The binder covers a patch of a YgjP-like metallopeptidase domain-containing protein where helices meet loops and a strand, and where acidic and basic side chains lie among hydrophobic ones. All structures and binding effects here are computed, not measured.

The target's sequence is: MLRLITREEFIQEIKKWSEELNVEPSTIQMREMKRKVASCSSKGRITFDKSILKMSKKERDEIIVHELLHLRYPSHGKMFKAVLNSYINK

The starting binder, a nanobody, is: QVQLQESGGGLVQAGGSLRLSCAASGSFKRISGMGWYRQAPGKQRELVAHSNRHGDTDYADSVKGRFTISRDNAKNTVYLQMNSLKPEDTAVYYCNAIVRERPFNWDKYWGQGTQVTVSS

In silico complex, binder last:
């Protein structure tokens, strides 16, 4: 069973989640990251590691939603966790 | 808190074979995938092969049909069988693991690298 997606398909997944979460990143980029698989800057740039394209959809969804929520909730406080869990069905 | 231990590199004549191994150890919950990258002098590091936890594989076009990635999930070990080696395969080969340390926390880990040198 093939689970790999293209960069273009991943960008569409991000756009779908951005609409659902009602947030808008300033830029989205993919590159080879050394240590992390994603990051969100204070100015709303979200960077994803290229290896995400090789992950399962469940793992991709967790990473996308987690990074997008930082646009609204900068810390991992109670509200961040509650909203994250409501969207990620575990 | 993952350590990657590589082995199997060396010097080989063109047309020969090598098998690289990389064992992951340490404190971790789940490995999402493991793979091999390589870096030749003066070039950027490039993906060679990757295998995710569900068995999906991805190969660089330059190695398809010659290299085979495999893994032993019970040992958290990934292998790269390298056949029909060419001088252009000469590089430092790095093991890579993508690990879910905790919910919503993925980190990338790298081995120290092992030299593969293919002489003509």
């Amino acid at each position: 069973m093939l689970r790999l997606i293209t960069r273009e398909e991943f960008i569409q997944e991000i756009k779908k989640w951005s609409e659902e979460l009602n947030v808008e990143p300033s830029t989205i980029q993919m590159r080879e990251m050394k240590r992390k698989v994603a990051s969100c800057s204070s100015k709303g740039r979200i960077t994803f590691d290229k290896s995400i394209l090789k992950m399962s959809k469940k793992e991709r969804d967790e990473i996308i939603v987690h990074e997008l929520l930082h646009l609204r909730y900068p810390s991992h406080g109670k509200m961040f966790k509650a909203v994250l869990n409501s969207y990620i069905n575990k | 808190q993952v350590q990657l231990q590589e082995s199997g590199g060396g010097l080989v004549q063109a047309g020969g074979s090598l098998r690289l191994s990389c064992a992951a150890s340490g404190s971790f919950k789940r490995i999402s995938g493991m793979g091999w990258y390589r870096q030749a002098p003066g070039k950027q590091r490039e993906l060679v092969a990757h295998s995710n936890r569900h068995g999906d594989t991805d190969y660089a076009d330059s190695v398809k049909g010659r290299f085979t990635i495999s893994r032993d999930n019970a040992k958290n070990t990934v292998y790269l069988q390298m056949n029909s080696l060419k001088p252009e395969d000469t590089a430092v080969y790095y093991c890579n693991a993508i690990v879910r340390e905790r919910p919503f926390n993925w980190d990338k880990y790298w081995g120290q690298g092992t030299q593969v040198t293919v002489s003509s």

Residues are numbered sequentially along each chain, without an antibody numbering scheme. Each mutant is made from the best design so far, called the template, and compared with it.

Is the I98L mutant, altered in CDR3, predicted to be a poorer binder than the starting template? Yes, a poorer binder. The binder's Ile98 rests against the target's Ser51 and Met55, whereas the mutant cannot be placed reliably. Leucine is just as large but branches farther from the backbone, so shape may matter here.

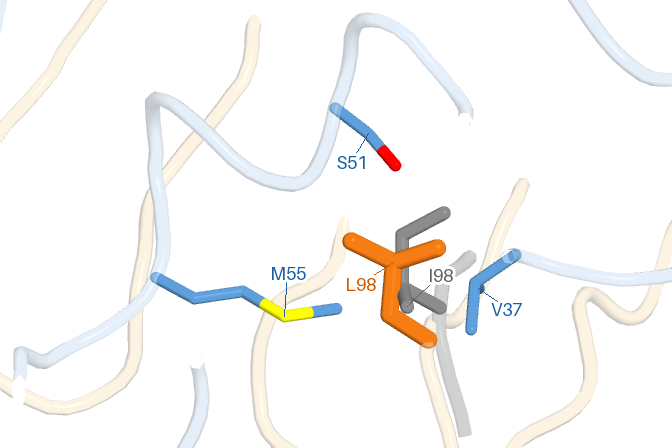
I98L beside the target's Val37, Ser51 and Met55, with the old side chain gray, the new one orange and target residues blue. Here and below, any dashes link polar atoms that lie close in one sampled model; the text follows the consensus of the predictions, so the two can differ.

Does the D56I mutant, altered in CDR2, show enhanced predicted affinity over the template? Yes, enhanced. The binder's Asp56 lies against the target's Leu2, while isoleucine meets Met1 and Leu4. A hydrocarbon side chain probably suits this greasy N-terminal stretch better than a carboxylate. The binder's framework Tyr37 also gains a hydrogen bond to the target's Glu32. D56I joins the template.

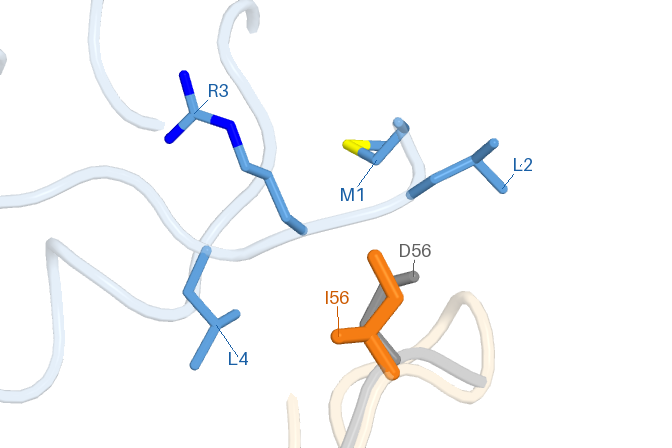
D56I with the target's Met1, Leu2, Arg3 and Leu4.

Is W106H, in CDR3, likely to be harmful to binding? Yes, likely very harmful. The binder's Trp106 spreads across the target's Val37, Glu59, Glu62 and Ile63, and the histidine mutant finds no dependable binding position. In this template, the smaller, more polar ring presumably cannot make up for the lost surface.

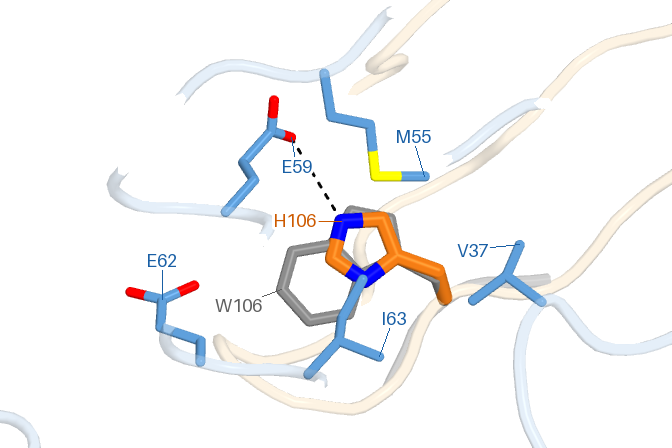
W106H with the target's Val37, Met55, Glu59, Glu62 and Ile63.

How does S32I, in CDR1, change affinity for the target? The prediction is that it lowers it. The binder's Ser32 hydrogen-bonds to the target's Glu59. Isoleucine only leans against Glu59 and Met55, and the binder's Arg30 loses its salt bridge to Glu59. The added bulk may crowd an acidic residue that needs polar partners.

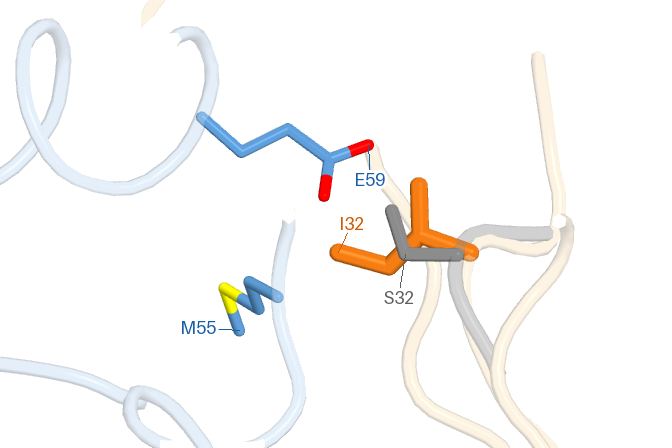
S32I with the target's Met55 and Glu59.

Would you expect K108E, in CDR3, to push affinity up or down? Sharply down, by prediction. The binder's Lys108 forms salt bridges with the target's Glu32 and Asp49, hydrogen-bonds to the Met33 backbone, lies along Lys34 and pairs backbone to backbone with Arg35. The mutant has no trustworthy placement, plausibly because glutamate brings negative charge to an acidic site.

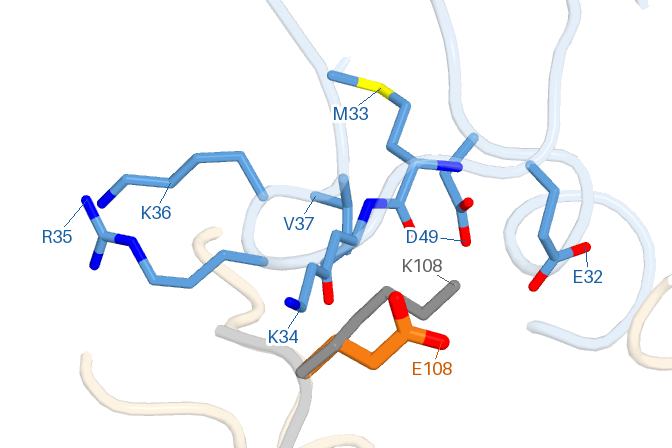
K108E laid onto the earlier design's pose, with target residues including Glu32, Met33, Arg35 and Asp49.

Is the K108P mutant predicted to be a poorer binder than the template? Yes, far poorer. Again the modelled complex is uncertain. Proline has neither the charge that lysine offers the target's Glu32 and Asp49 nor a backbone NH, so it probably compromises the pairing with the target's Arg35 as well.

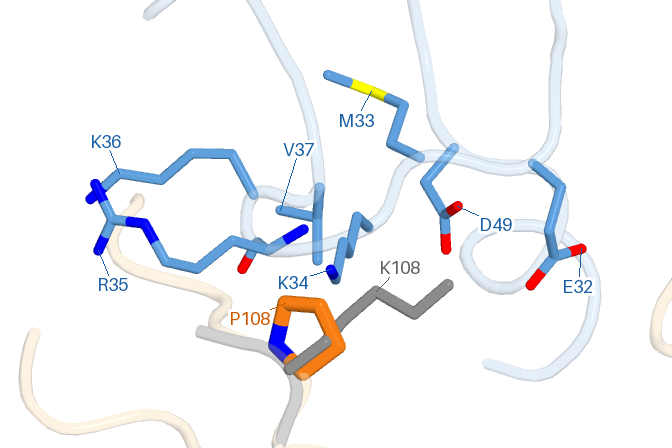
K108P laid onto the earlier design's pose, with target residues including Glu32, Lys34, Arg35 and Asp49.

Does the K108Y mutant show enhanced predicted affinity over the template? No, greatly diminished. Tyrosine keeps a normal backbone and can donate a hydrogen bond, yet this mutant also settles into no clear position. All three replacements remove the positive charge, which suggests that this part of the target needs it.

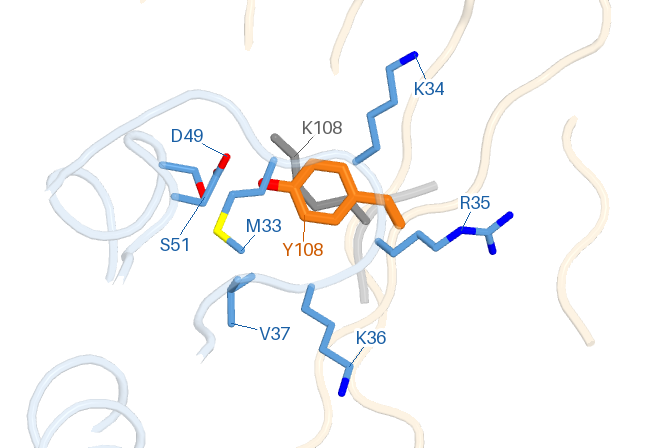
K108Y with target residues including Met33, Arg35, Asp49 and Ser51.

Is I98L likely to be harmful in the template that now carries D56I? Yes, likely harmful. Here the binder's Ile98 contacts the target's Met55, and leucine reaches Ser51 too. However, the binder's Tyr37 loses its hydrogen bond to the target's Glu32, Asp58 its salt bridge to the target's Lys54, and Lys108 its contact with the target's Lys34. Leucine's shape seems to nudge the wider interface out of place.

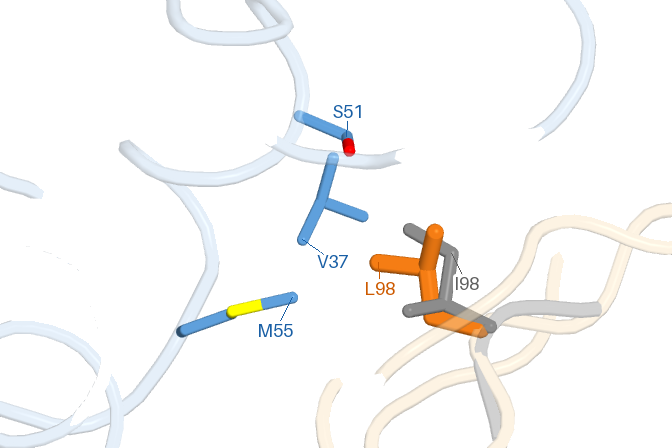
I98L with the target's Val37, Ser51 and Met55.

How does F104N, in CDR3, change affinity for the target? It probably lowers it a great deal. The binder's Phe104 sits against the target's helical residues Glu62, His66, Leu84 and Ile88, while the mutant yields no convincing complex. A small polar amide is presumably a poor substitute for an aromatic ring on this partly hydrophobic surface.

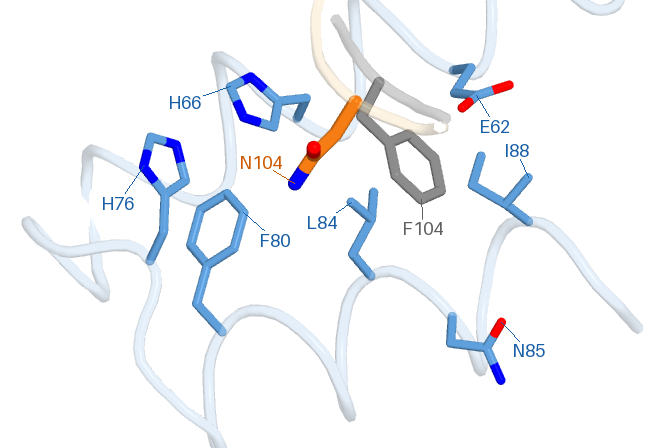
F104N with target residues including Glu62, His66, Leu84 and Ile88.

In your opinion, does P103N, in CDR3, push affinity up or down? Up, according to the prediction. The binder's Pro103 only grazes the target's Glu62, and asparagine makes no lasting contact, so the benefit appears indirect. The neighboring Phe104 trades its packing against the target's Glu62 and His66 for a backbone hydrogen bond to His66 and contact with Lys81. The binder's Arg30 gains a salt bridge to the target's Glu62, though the hydrogen bond from its Tyr37 disappears. Removing proline may let the loop resettle. P103N joins the template.

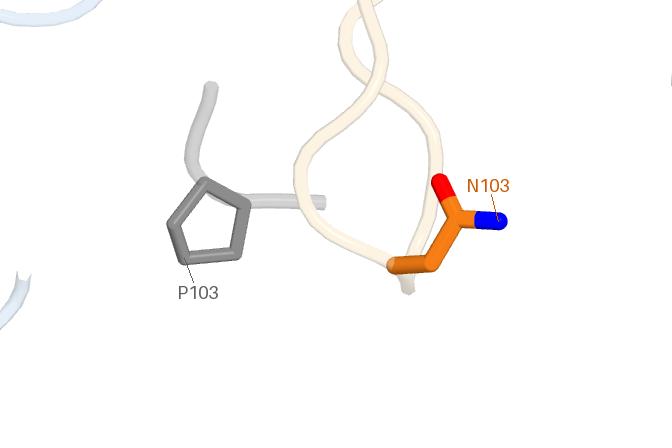
P103N with the old binder laid onto the new pose and no target residue near enough to draw.

Is the mutant combining S32A in CDR1, H54S in CDR2 and W106H in CDR3 predicted to be a poorer binder than the template? No, it is a better binder. Ala32 rests against the target's Glu59, where serine made a hydrogen bond. His54 brushed the target's Leu2 and Ser56, and Ser54 brushes only the latter. His106 keeps tryptophan's backbone pairing with the target's Val37 and its packing against Val37 and Ile63, but leaves Met55 and Glu62 and hydrogen-bonds to Glu59.

Elsewhere, the binder's Asn103 gains a backbone hydrogen bond to the target's His76, and its Asn52 and Asp107 meet the target's Met55 and Arg35, respectively. Its Asp58 and Lys108 lose some packing. No single mutation can take the credit. Since W106H alone did badly in an earlier template, its effect seems to depend on its surroundings. All three mutations join the template.

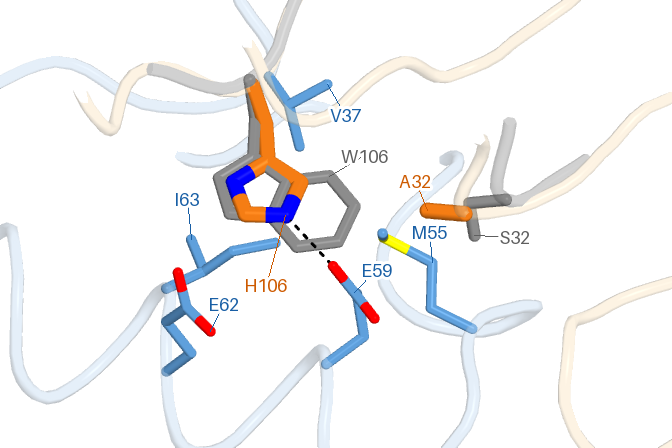
W106H and S32A with the target's Val37, Met55, Glu59, Glu62 and Ile63.

Does the I98V mutant show enhanced predicted affinity over the template? No, comparable. Valine keeps isoleucine's contact with the target's Met55 and adds Val37, while the binder's Arg53 loses a salt bridge to the target's Glu59. Valine, unlike leucine, shares isoleucine's branching next to the backbone, which may be why it is tolerated. The template keeps Ile98.

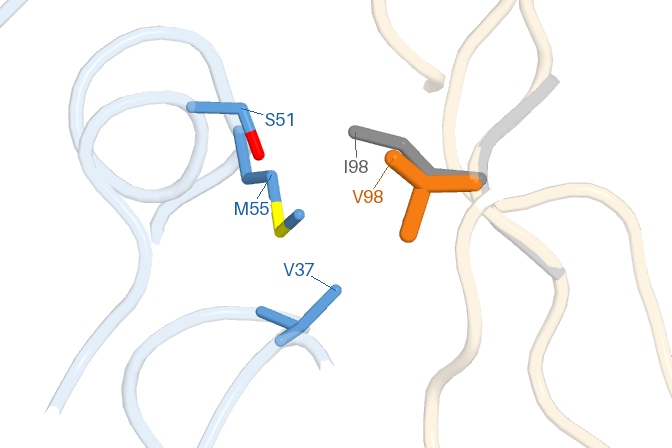
I98V with the target's Val37, Ser51 and Met55.

Is F104G likely to be harmful to binding? Yes, likely harmful. The binder's Phe104 makes a backbone hydrogen bond to the target's His66 and lies against Lys81 and Leu84. Glycine scarcely reaches His66, and the binder's Asn103 loses its bond to the target's His76. The ring probably both covers the helix and steadies the loop.

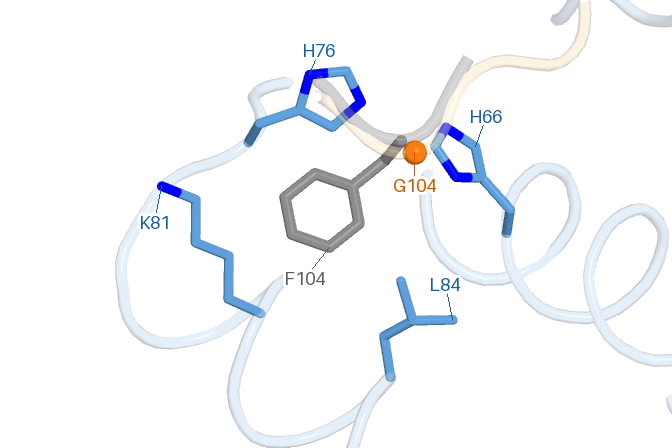
F104G with the target's His66, His76, Lys81 and Leu84.

How does R53K, in CDR2, change affinity for the target? It probably leaves it about unchanged. The binder's Arg53 forms a salt bridge with the target's Glu59, whereas lysine merely skims the target's Ser56. That bridge seems dispensable, perhaps because the binder's Arg30 and His106 also engage Glu59. The template keeps Arg53.

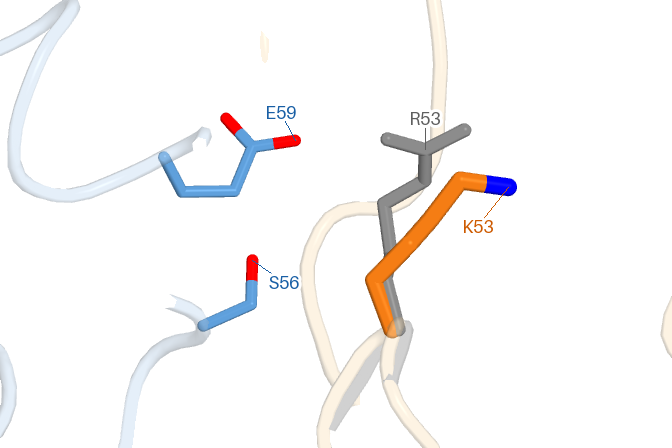
R53K with the target's Ser56 and Glu59.

Which way do you think N105L, in CDR3, pushes affinity? Steeply down, the prediction says. The binder's Asn105 has only glancing contact with the target's His66 and His76. Leucine presses against His66, and the binder's Lys108 regains packing with the target's Arg35. But the binder's Arg53, Asn103 and His106 lose their bonds to the target's Glu59, His76 and Val37 backbone, respectively. Asparagine may support a loop shape that leucine disturbs.

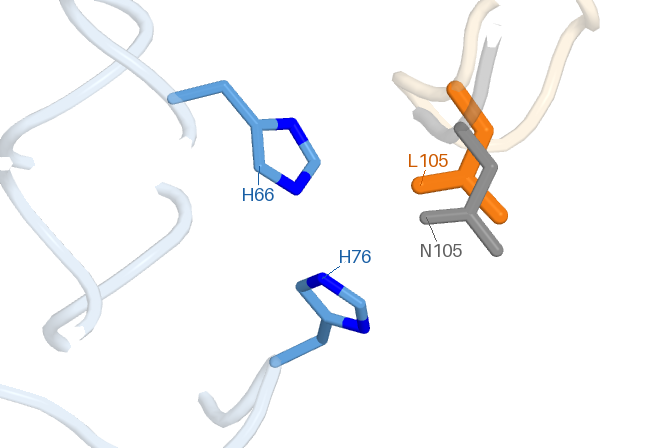
N105L with the target's His66 and His76.

Is the I98N mutant predicted to be a poorer binder than the template? Yes, much poorer. Asparagine keeps isoleucine's contact with the target's Met55 and adds a hydrogen bond to Ser51. Yet the binder's Asn103 and His106 lose hydrogen bonds to the target's His76 and Glu59, and its Asp107 leaves the target's Arg35. A branched hydrophobic residue here probably helps to seat the rest of CDR3.

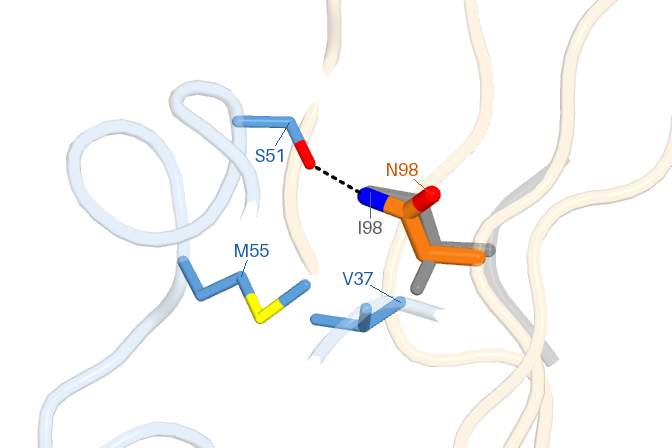
I98N with the target's Val37, Ser51 and Met55.

Does the N103F mutant show enhanced predicted affinity over the template? No, strongly diminished. The binder's Asn103 makes a backbone hydrogen bond to the target's His76. Phenylalanine makes one to His66 instead and lies against His76 and Lys81. The binder's Phe104 gives up its His66 bond and Lys81 contact and meets the target's Glu62 and Ile88, while Lys108 replaces Asp107 against the target's Arg35. The new ring seems to displace its neighbor from a better position.

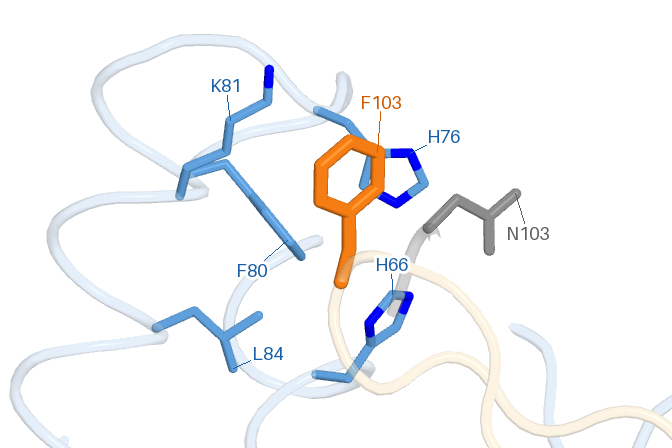
N103F with the old binder laid onto the new pose, showing the target's His66, His76, Phe80, Lys81 and Leu84.

Is R30I, in CDR1, likely to be harmful to binding? Yes, likely very harmful. The binder's Arg30 forms salt bridges with the target's Glu59 and Glu62, while isoleucine keeps no stable contact. Shorter and uncharged, it presumably has nothing to offer this acidic helix face.

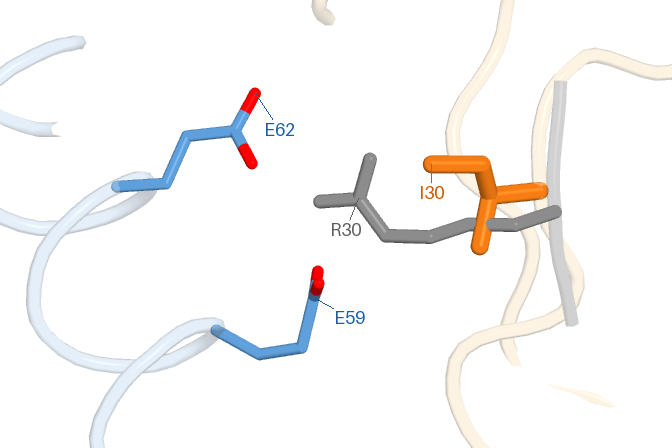
R30I with the target's Glu59 and Glu62.

The best design overall carries S32A, H54S, D56I, P103N and W106H. It is predicted to bind far better than the starting nanobody, and its interface is modelled with confidence.

Its sequence is: QVQLQESGGGLVQAGGSLRLSCAASGSFKRIAGMGWYRQAPGKQRELVAHSNRSGITDYADSVKGRFTISRDNAKNTVYLQMNSLKPEDTAVYYCNAIVRERNFNHDKYWGQGTQVTVSS

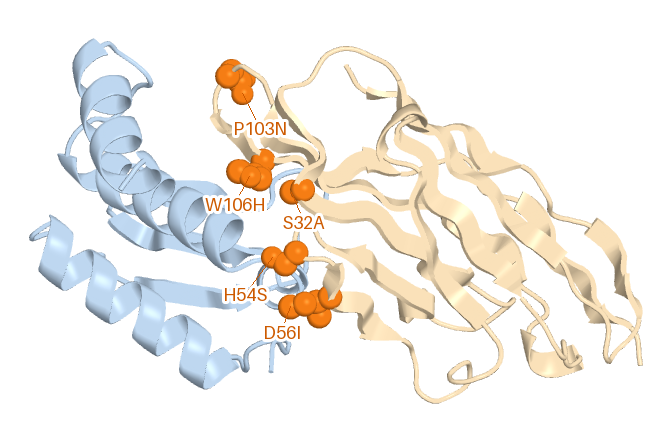
The whole final complex, with the target pale blue, the binder pale orange and the side chains that differ from the start as orange spheres.

For this target, the predictions favor positive charge at two binder positions: Arg30, facing the target's Glu59 and Glu62, and Lys108, facing the target's Asp49 while pairing with the Arg35 backbone. They favor hydrophobic side chains at three: isoleucine at 56 against the target's N-terminal leucines, isoleucine or valine at 98 against its Met55, and phenylalanine at 104 against its Lys81 and Leu84. They also favor a small residue at binder position 32 and asparagines at 103 and 105, which appear to keep CDR3 suitably shaped. Histidine at 106, against the target's Val37, Glu59 and Ile63, is supported only in the company of the other mutations.

The predictions argue against removing the charge at binder positions 30 or 108, using leucine or asparagine at 98, taking the ring from 104, or putting bulky hydrophobic residues at 32, 103 or 105. An extra local contact tends to be a poor trade when it costs hydrogen bonds and salt bridges elsewhere in the interface.